The target is an archaeal protein containing a Toprim domain, and the sequence used here may be just one domain of it. The site lies toward its C-terminal end, where helices and loops present a mix of hydrophobic and charged side chains.

Target sequence: MIDAYIEKNLKVPVIVEGAKDSEALRELGFKGKIIVFNSGLSVVAFCEELSYRESRLIILVDFDRTGSILRKRLSSLLSASIQEVDTDLWEYIRGHFPIRTVEELPSIIGLVGKEVQGNHGTRKAPRNKVK

Starting binder, a 94-residue minibinder: SDFDDLDDLDGFGDNLDAIIEYIADNPDGENAERKRAALRAAKKAGDEKELLDLLAIEAATVRYYAEKSGGMTDDERKYYAYLRKAIRILKKRQ

The predicted pose of the binder on its target:
Amino acid sequence: MIDAYIEKNLKVPVIVEGAKDSEALRELGFKGKIIVFNSGLSVVAFCEELSYRESRLIILVDFDRTGSILRKRLSSLLSASIQEVDTDLWEYIRGHFPIRTVEELPSIIGLVGKEVQGNHGTRKAPRNKVK
Amino acid sequence: SDFDDLDDLDGFGDNLDAIIEYIADNPDGENAERKRAALRAAKKAGDEKELLDLLAIEAATVRYYAEKSGGMTDDERKYYAYLRKAIRILKKRQ
Repeated sequence: MIDAYIEKNLKVPVIVEGAKDSEALRELGFKGKIIVFNSGLSVVAFCEELSYRESRLIILVDFDRTGSILRKRLSSLLSASIQEVDTDLWEYIRGHFPIRTVEELPSIIGLVGKEVQGNHGTRKAPRNKVK
Repeated sequence: SDFDDLDDLDGFGDNLDAIIEYIADNPDGENAERKRAALRAAKKAGDEKELLDLLAIEAATVRYYAEKSGGMTDDERKYYAYLRKAIRILKKRQ
């Protein structure tokens, strides 16, 4: 799923809520345009500016209750003028992962990789990994 | 009781289908029904790559919460052990 969106992002911008979310996507290999939601504009004004410049967008805002509300507002406002508003990655992550923010994606993907590889301390050491 | 569930599942040994059904019956939280449906759909389709991905995500989820809460409960440790067992069986089929 994520690899397909790294490829899609080469041509389609991703909207995130903050600079740390943008940094997390870069760490994951997203190389295309990433747009940080500007809280200095109203949601309506932000969407109007995007509608002038963009024809396709991926929404990847926070996964908590406030992020879910923002996702719905952005999708509703942009769908009137944007050819494609993609929320499928947001819905996939929200449905399968425990994280609250895009910032946490590199960490949770790292944990998934460790579970697939079996490279963790459960069988090798009795030491608790909790800080 | 959790012991009764364990005793039933332990009777299956390396029976991947039985282990996946135990795991599918035990997700908790906001996304439990979605996770259950996804595991069962992947099993029905014979999609071992999707099964491995879903099981690894769930195992990582247990560790994510353990890091935030200071450890695993006995129930979480048991659930995690069966997640690891299912992952091990799937990897051996490669």

The site runs from around target R94, G95 and H96, past P98 and the hydrophobic I108, L111 and V112, to E115 and V116. Below, residues belong to the binder unless marked as the target's. Each mutant is made from the best design so far, called the template, and compared with it. All structures are predictions, and every outcome comes from scoring their interfaces, with nothing measured.

## Mutant 1: A59V, I87T

In helix 4, A59 rests against target E115, which I87 in helix 5 only grazes. The mutant scores far below the template. No reliable complex is predicted. Branched valine may crowd the glutamate, although threonine's loss of hydrophobic surface could also matter.

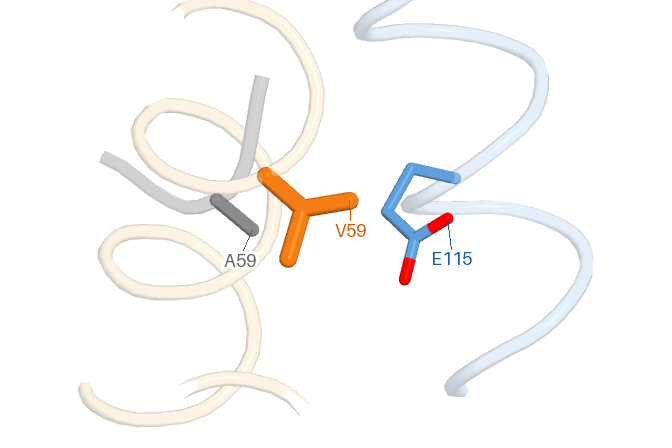
A59V beside target E115, with the old side chain gray, the new one orange and target residues blue, as in all the close-ups. Dashes in these pictures mark polar contacts in a single prediction; the text follows the consensus of the predictions, so the two can differ.

## Mutant 2: A56E, A59Y

A56, also in helix 4, lies at the edge of contact with target V112, E115 and V116, while A59 sits against E115. Again the score falls far below the template's, and the binder has no convincing placement. Glutamate could repel target E115, and tyrosine may simply be too large.

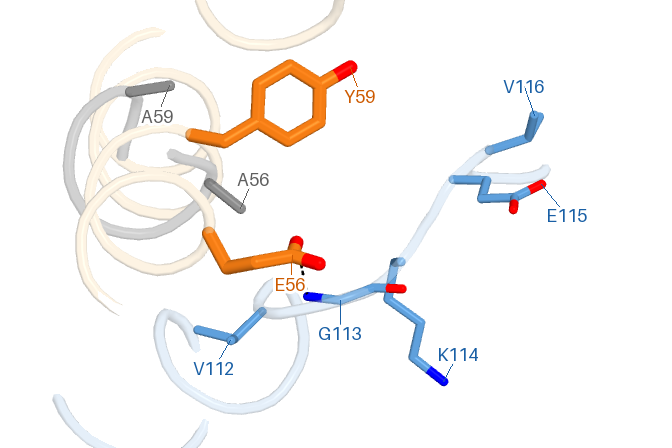
A56E and A59Y with target residues V112 through V116.

## Mutant 3: L6I, D7E

L6 and D7 are in helix 1, and neither has a lasting contact with the target. This mutant scores about level with the template, which is retained. The new residues also stay clear of the interface, as expected for conservative swaps away from the site.

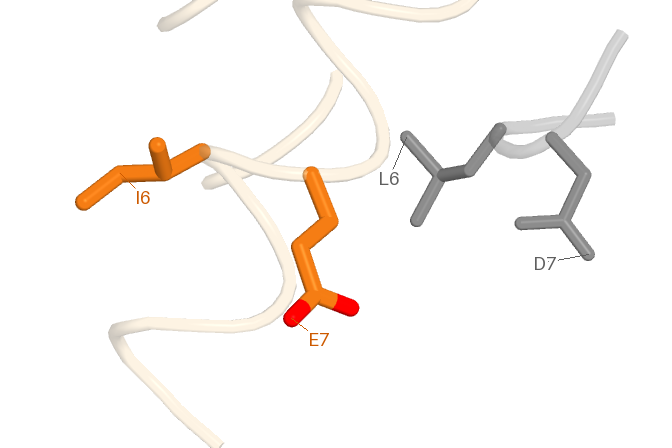
L6I and D7E, with the old binder overlaid on the new pose and no target residue near enough to draw.

## Mutant 4: A59H, I87K

These mutations replace the alanine against target E115 and the isoleucine that brushes it. The result is far below the template, with no dependable pose. Although lysine could in principle pair with the glutamate, all three mutants that enlarge A59 lose a clear binding mode. That suggests a tight space, though each carries a second mutation.

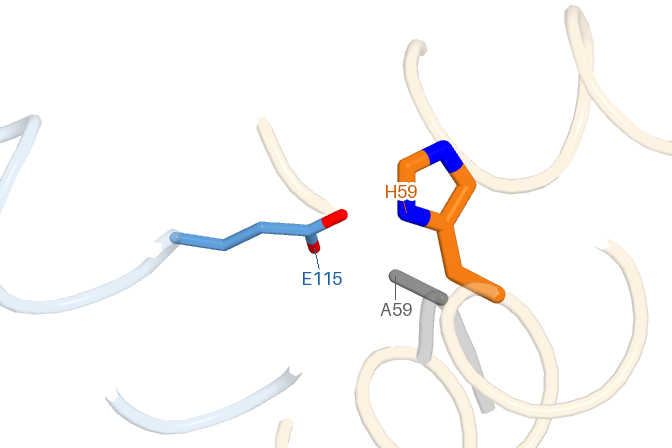
A59H next to target E115.

## Mutant 5: K35S, Y64L

K35 in helix 3 lightly touches target G95 and H96. Y64 in helix 4 lies across target P98, I99, E104 and I108, and hydrogen-bonds to E104. The pair scores far below the template.

S35 makes no consistent contact, and L64 packs only against target L111. E30 also loses its salt bridge to target R94, and N31 its contacts with target R94 and G95. Leucine lacks tyrosine's reach and hydroxyl, a plausible cause of the drop.

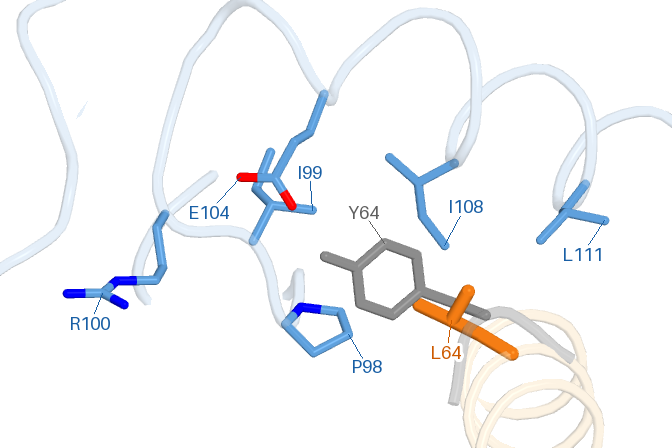
Y64L among target P98, I99, R100, E104, I108 and L111.

## Mutant 6: A56I, R84I

A56 skims target V112, E115 and V116. R84 in helix 5 forms a salt bridge with target E115, hydrogen-bonds to its backbone, and both packs against and hydrogen-bonds to target H120. Scoring puts the mutant far below the template, and the prediction settles on no trustworthy complex. Isoleucine cannot supply arginine's polar bonds, and it may be too bulky at 56.

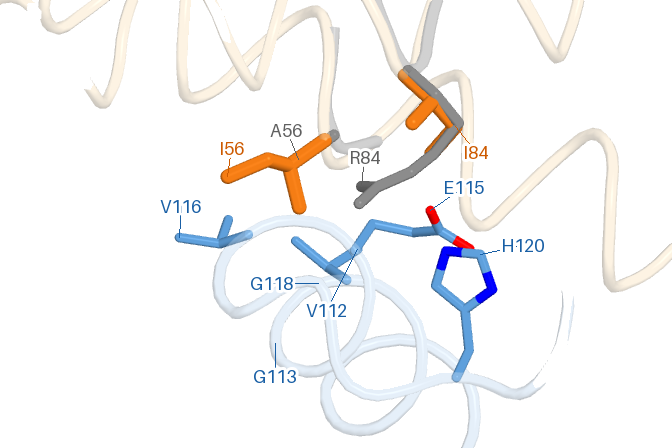
R84I and A56I overlaid on the earlier design's pose, near target V112, E115, V116 and H120.

## Mutant 7: N31H, R84L

The loop residue N31 hydrogen-bonds to the backbone of target R94 and packs against target G95. R84 holds target E115 and H120. This combination scores below the template. H31 now only brushes target R94, while L84 keeps just the packing against target H120. Polar bonds disappear at both ends of the site, and either loss could explain the decline.

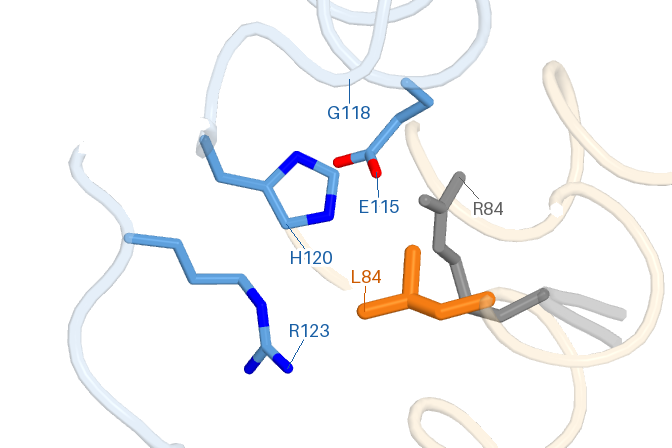
R84L with target E115, G118, H120 and R123.

## Mutant 8: L54H, R63V, Y64M

All three positions are in helix 4. L54 grazes target H96, R63 pairs with target E115 and leans on H120, and Y64 covers the patch around target P98. The mutant lands far below the template.

The binder shifts and N31 loses its backbone hydrogen bond. H54 still grazes target H96, V63 meets target L111, and M64 packs against target P98, I99, I108 and L111. Hydrophobic contact apparently cannot make up for the lost bonds to target E104 and E115.

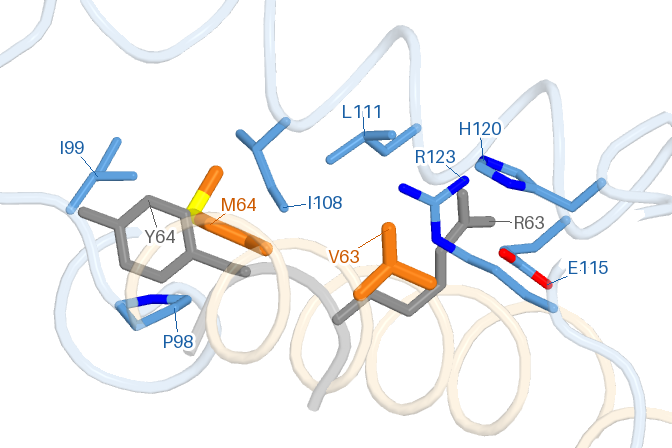
Y64M and R63V near target P98, I99, I108, L111, E115 and H120.

## Mutant 9: D7E, R34T, D53M

R34 in helix 3 packs against target G95, while D7 and helix 4's D53 have no regular contacts. The mutant scores above the template and replaces it, carrying all three mutations forward.

In a shifted pose, T34 keeps the contact with target G95, M53 just reaches target V112, and E7 remains away. Threonine may fit the loop more neatly, and methionine suits a hydrophobic neighbor better than aspartate does, but neither is tested alone.

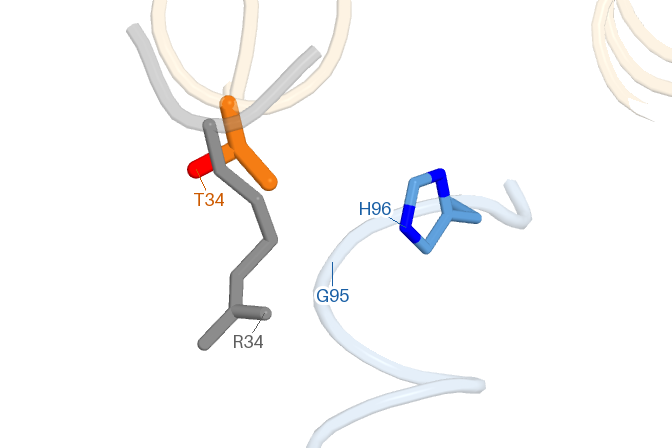
R34T beside target G95 and H96.

## Mutant 10: D2E, A66G, T73E

D2 and T73 lie in loops and A66 in helix 4, all without stable target contacts. Their replacement scores far below the template. The new residues make no stable contacts either, but the pose moves and Y64 stops packing against target E104. The contacts do little to explain so large a fall. Glycine might destabilize the main binding helix.

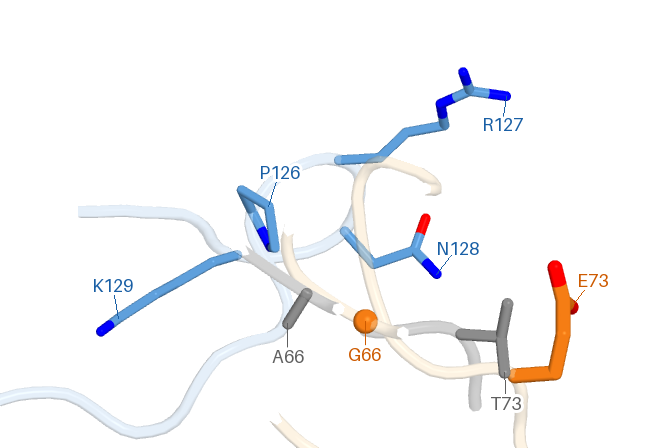
T73E and A66G with target P126, R127, N128 and K129.

## Mutant 11: T34E, R84Q

T34 rests on target G95, and R84 bonds to both the side chain and backbone of target E115 while packing against H120. The score comes in below the template's. With the binder repositioned, E34 only skims target G95, and Q84 target E115 and N119. Glutamine is polar but neutral, so arginine's charge may be what is missing, alongside the looser contact at 34.

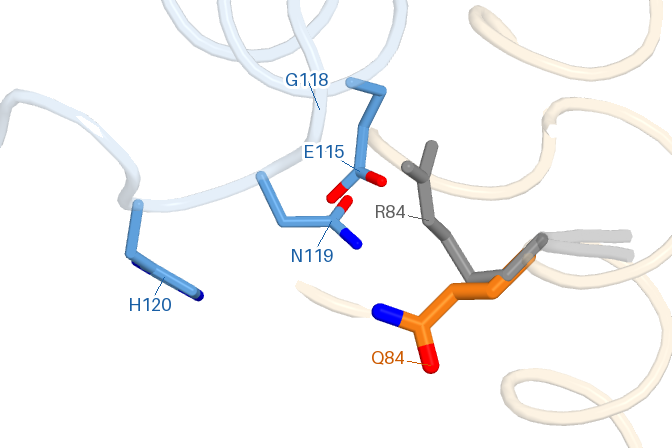
R84Q near target E115, G118, N119 and H120.

## Mutant 12: A38S, K68R

A38 in helix 3 is just within reach of target H96, as K68 in helix 4 is of target E104. Together the mutations score above the template, and this mutant becomes the new one.

S38 packs against target H96 and hydrogen-bonds to it, whereas R68 still only grazes target E104. Serine adds a hydroxyl with little bulk, making it the likelier contributor, though the two effects are not separated.

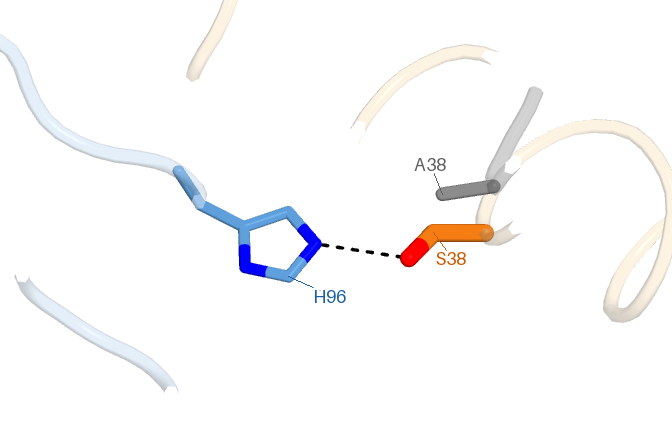
A38S beside target H96.

## Mutant 13: A56V, Y80Q

A56 lightly contacts target V112, E115 and V116. Y80 in helix 5 lies against target E115 and hydrogen-bonds to it. This mutant ranks far below the template.

V56 presses on target E115, Q80 loses contact, and the binder moves. Y64 picks up target L111, but E30 and N31 lose their hold around target R94 and G95. Losing the tyrosine may be costly, and so may crowding, since every larger residue tried at 56 accompanies a large drop.

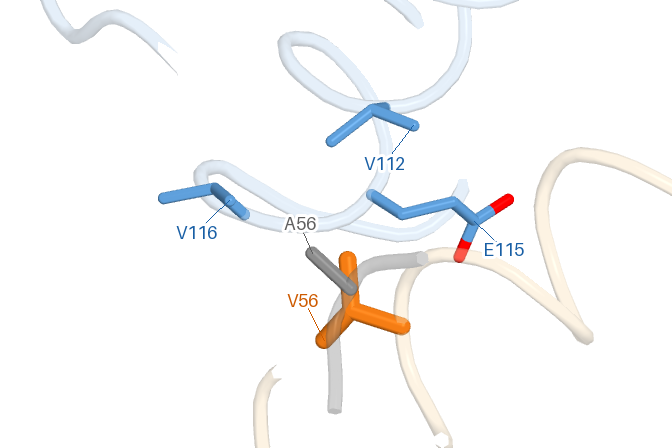
A56V with target V112, E115 and V116.

## Mutant 14: N31Q, T34N, Y64I

N31 hydrogen-bonds to target R94 and, like T34, packs against target G95. Y64 spans target P98, I99 and I108 and bonds to E104. The three mutations score below the template.

In the altered pose, Q31 hydrogen-bonds to the backbone of target R94 and F97, N34 bonds to target G95 and H96, and L54 gains packing against target H96. I64, however, touches only target I108 and L111. As with leucine and methionine, the bond to target E104 is gone, which may be part of what outweighs the gains.

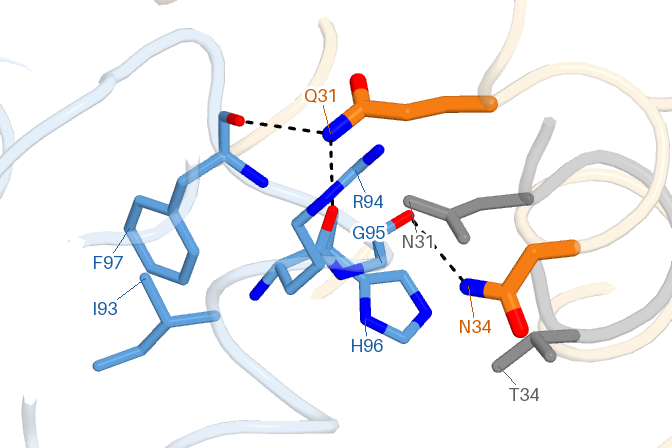
N31Q and T34N along target residues I93 through F97.

## Mutant 15: A60F, E67M

Within helix 4, A60 nestles against target L111 and V112, and E67 has no persistent contact. The outcome is a score far below the template's.

F60 reaches target P98, I108, L111, V112 and E115, while M67 stays clear. The binder shifts, bringing E50 and L54 to target Y92 and L52 to target V116, but Y64 loses target I99, E104 and I108. The ring probably displaces the tyrosine, so more contacts at one position need not mean a better interface.

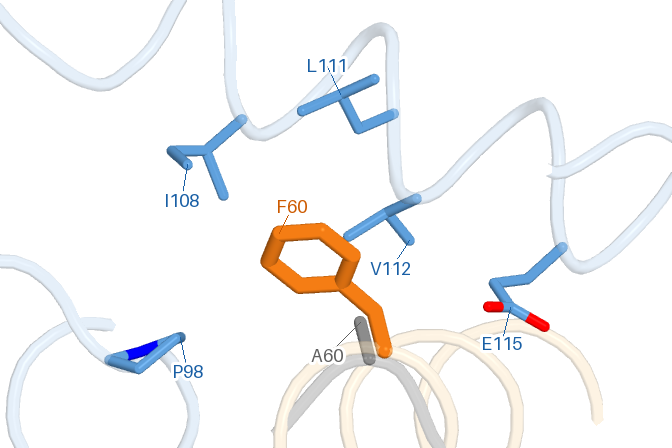
A60F near target P98, I108, L111, V112 and E115, with the old binder overlaid on the new pose.

## Mutant 16: S38A, T61I, R84V

S38 hydrogen-bonds to target H96, T61 in helix 4 rests on target P98, and R84 pairs with target E115. The mutant scores below the template.

A38 loses contact, I61 stays on target P98, and V84 packs against target H120. As the pose shifts, K35 and R63 gain hydrogen bonds to the target backbone, but R63 nears the like-charged target K114, and N31, T34 and Y64 each lose a contact. Removing the polar bonds at 38 and 84 is a likely cause.

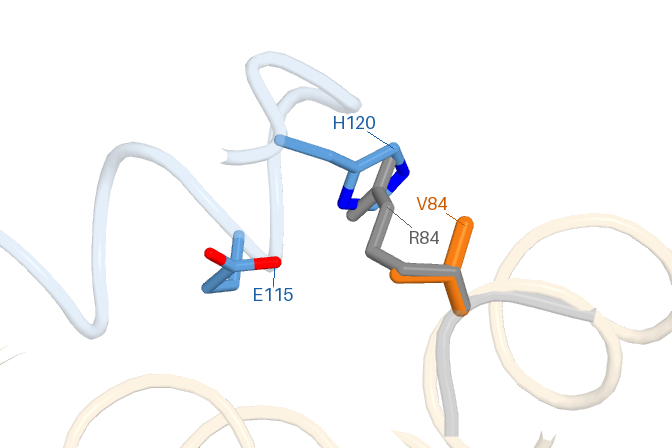
R84V near target E115 and H120, with the old binder overlaid on the new pose.

## What the target wants from a binder

The best design is mutant 12, which carries D7E, R34T, A38S, D53M and K68R. It scores above the starting binder, and its interface is predicted with confidence.

Final sequence: SDFDDLEDLDGFGDNLDAIIEYIADNPDGENAETKRASLRAAKKAGDEKELLMLLAIEAATVRYYAERSGGMTDDERKYYAYLRKAIRILKKRQ

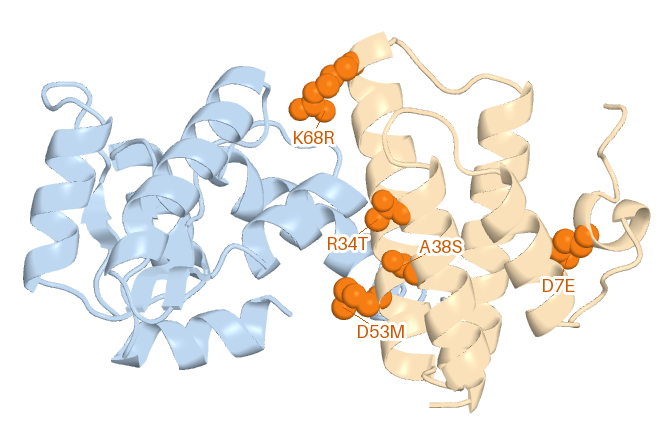
The final complex, with the target pale blue, the binder pale orange and side chains that differ from the start shown as orange spheres.

The predictions favor a hydrophobic center flanked by well-placed polar groups. At the center, I57 packs against target H96, F97 and V112, with small alanines at 56, 59 and 60 apparently letting helix 4 sit close. Position 64 favors tyrosine, whose ring covers target P98, I99 and I108 while its hydroxyl reaches E104. T61 and Y65 add packing against target P98.

On one flank, target E115 is best served by arginines at 63 and 84 and tyrosine at 80, with K91 bonding to the backbone of target V116 and Q117. On the other, E30 and N31 hold target R94, while the small polar T34 and S38 meet target G95 and H96.

Because every mutant combines mutations, these preferences are inferences. The predictions argue against enlarging the central alanines, replacing Y64 with an aliphatic residue, removing the charged and hydrogen-bonding partners of target E115 and, more tentatively, putting glycine into helix 4.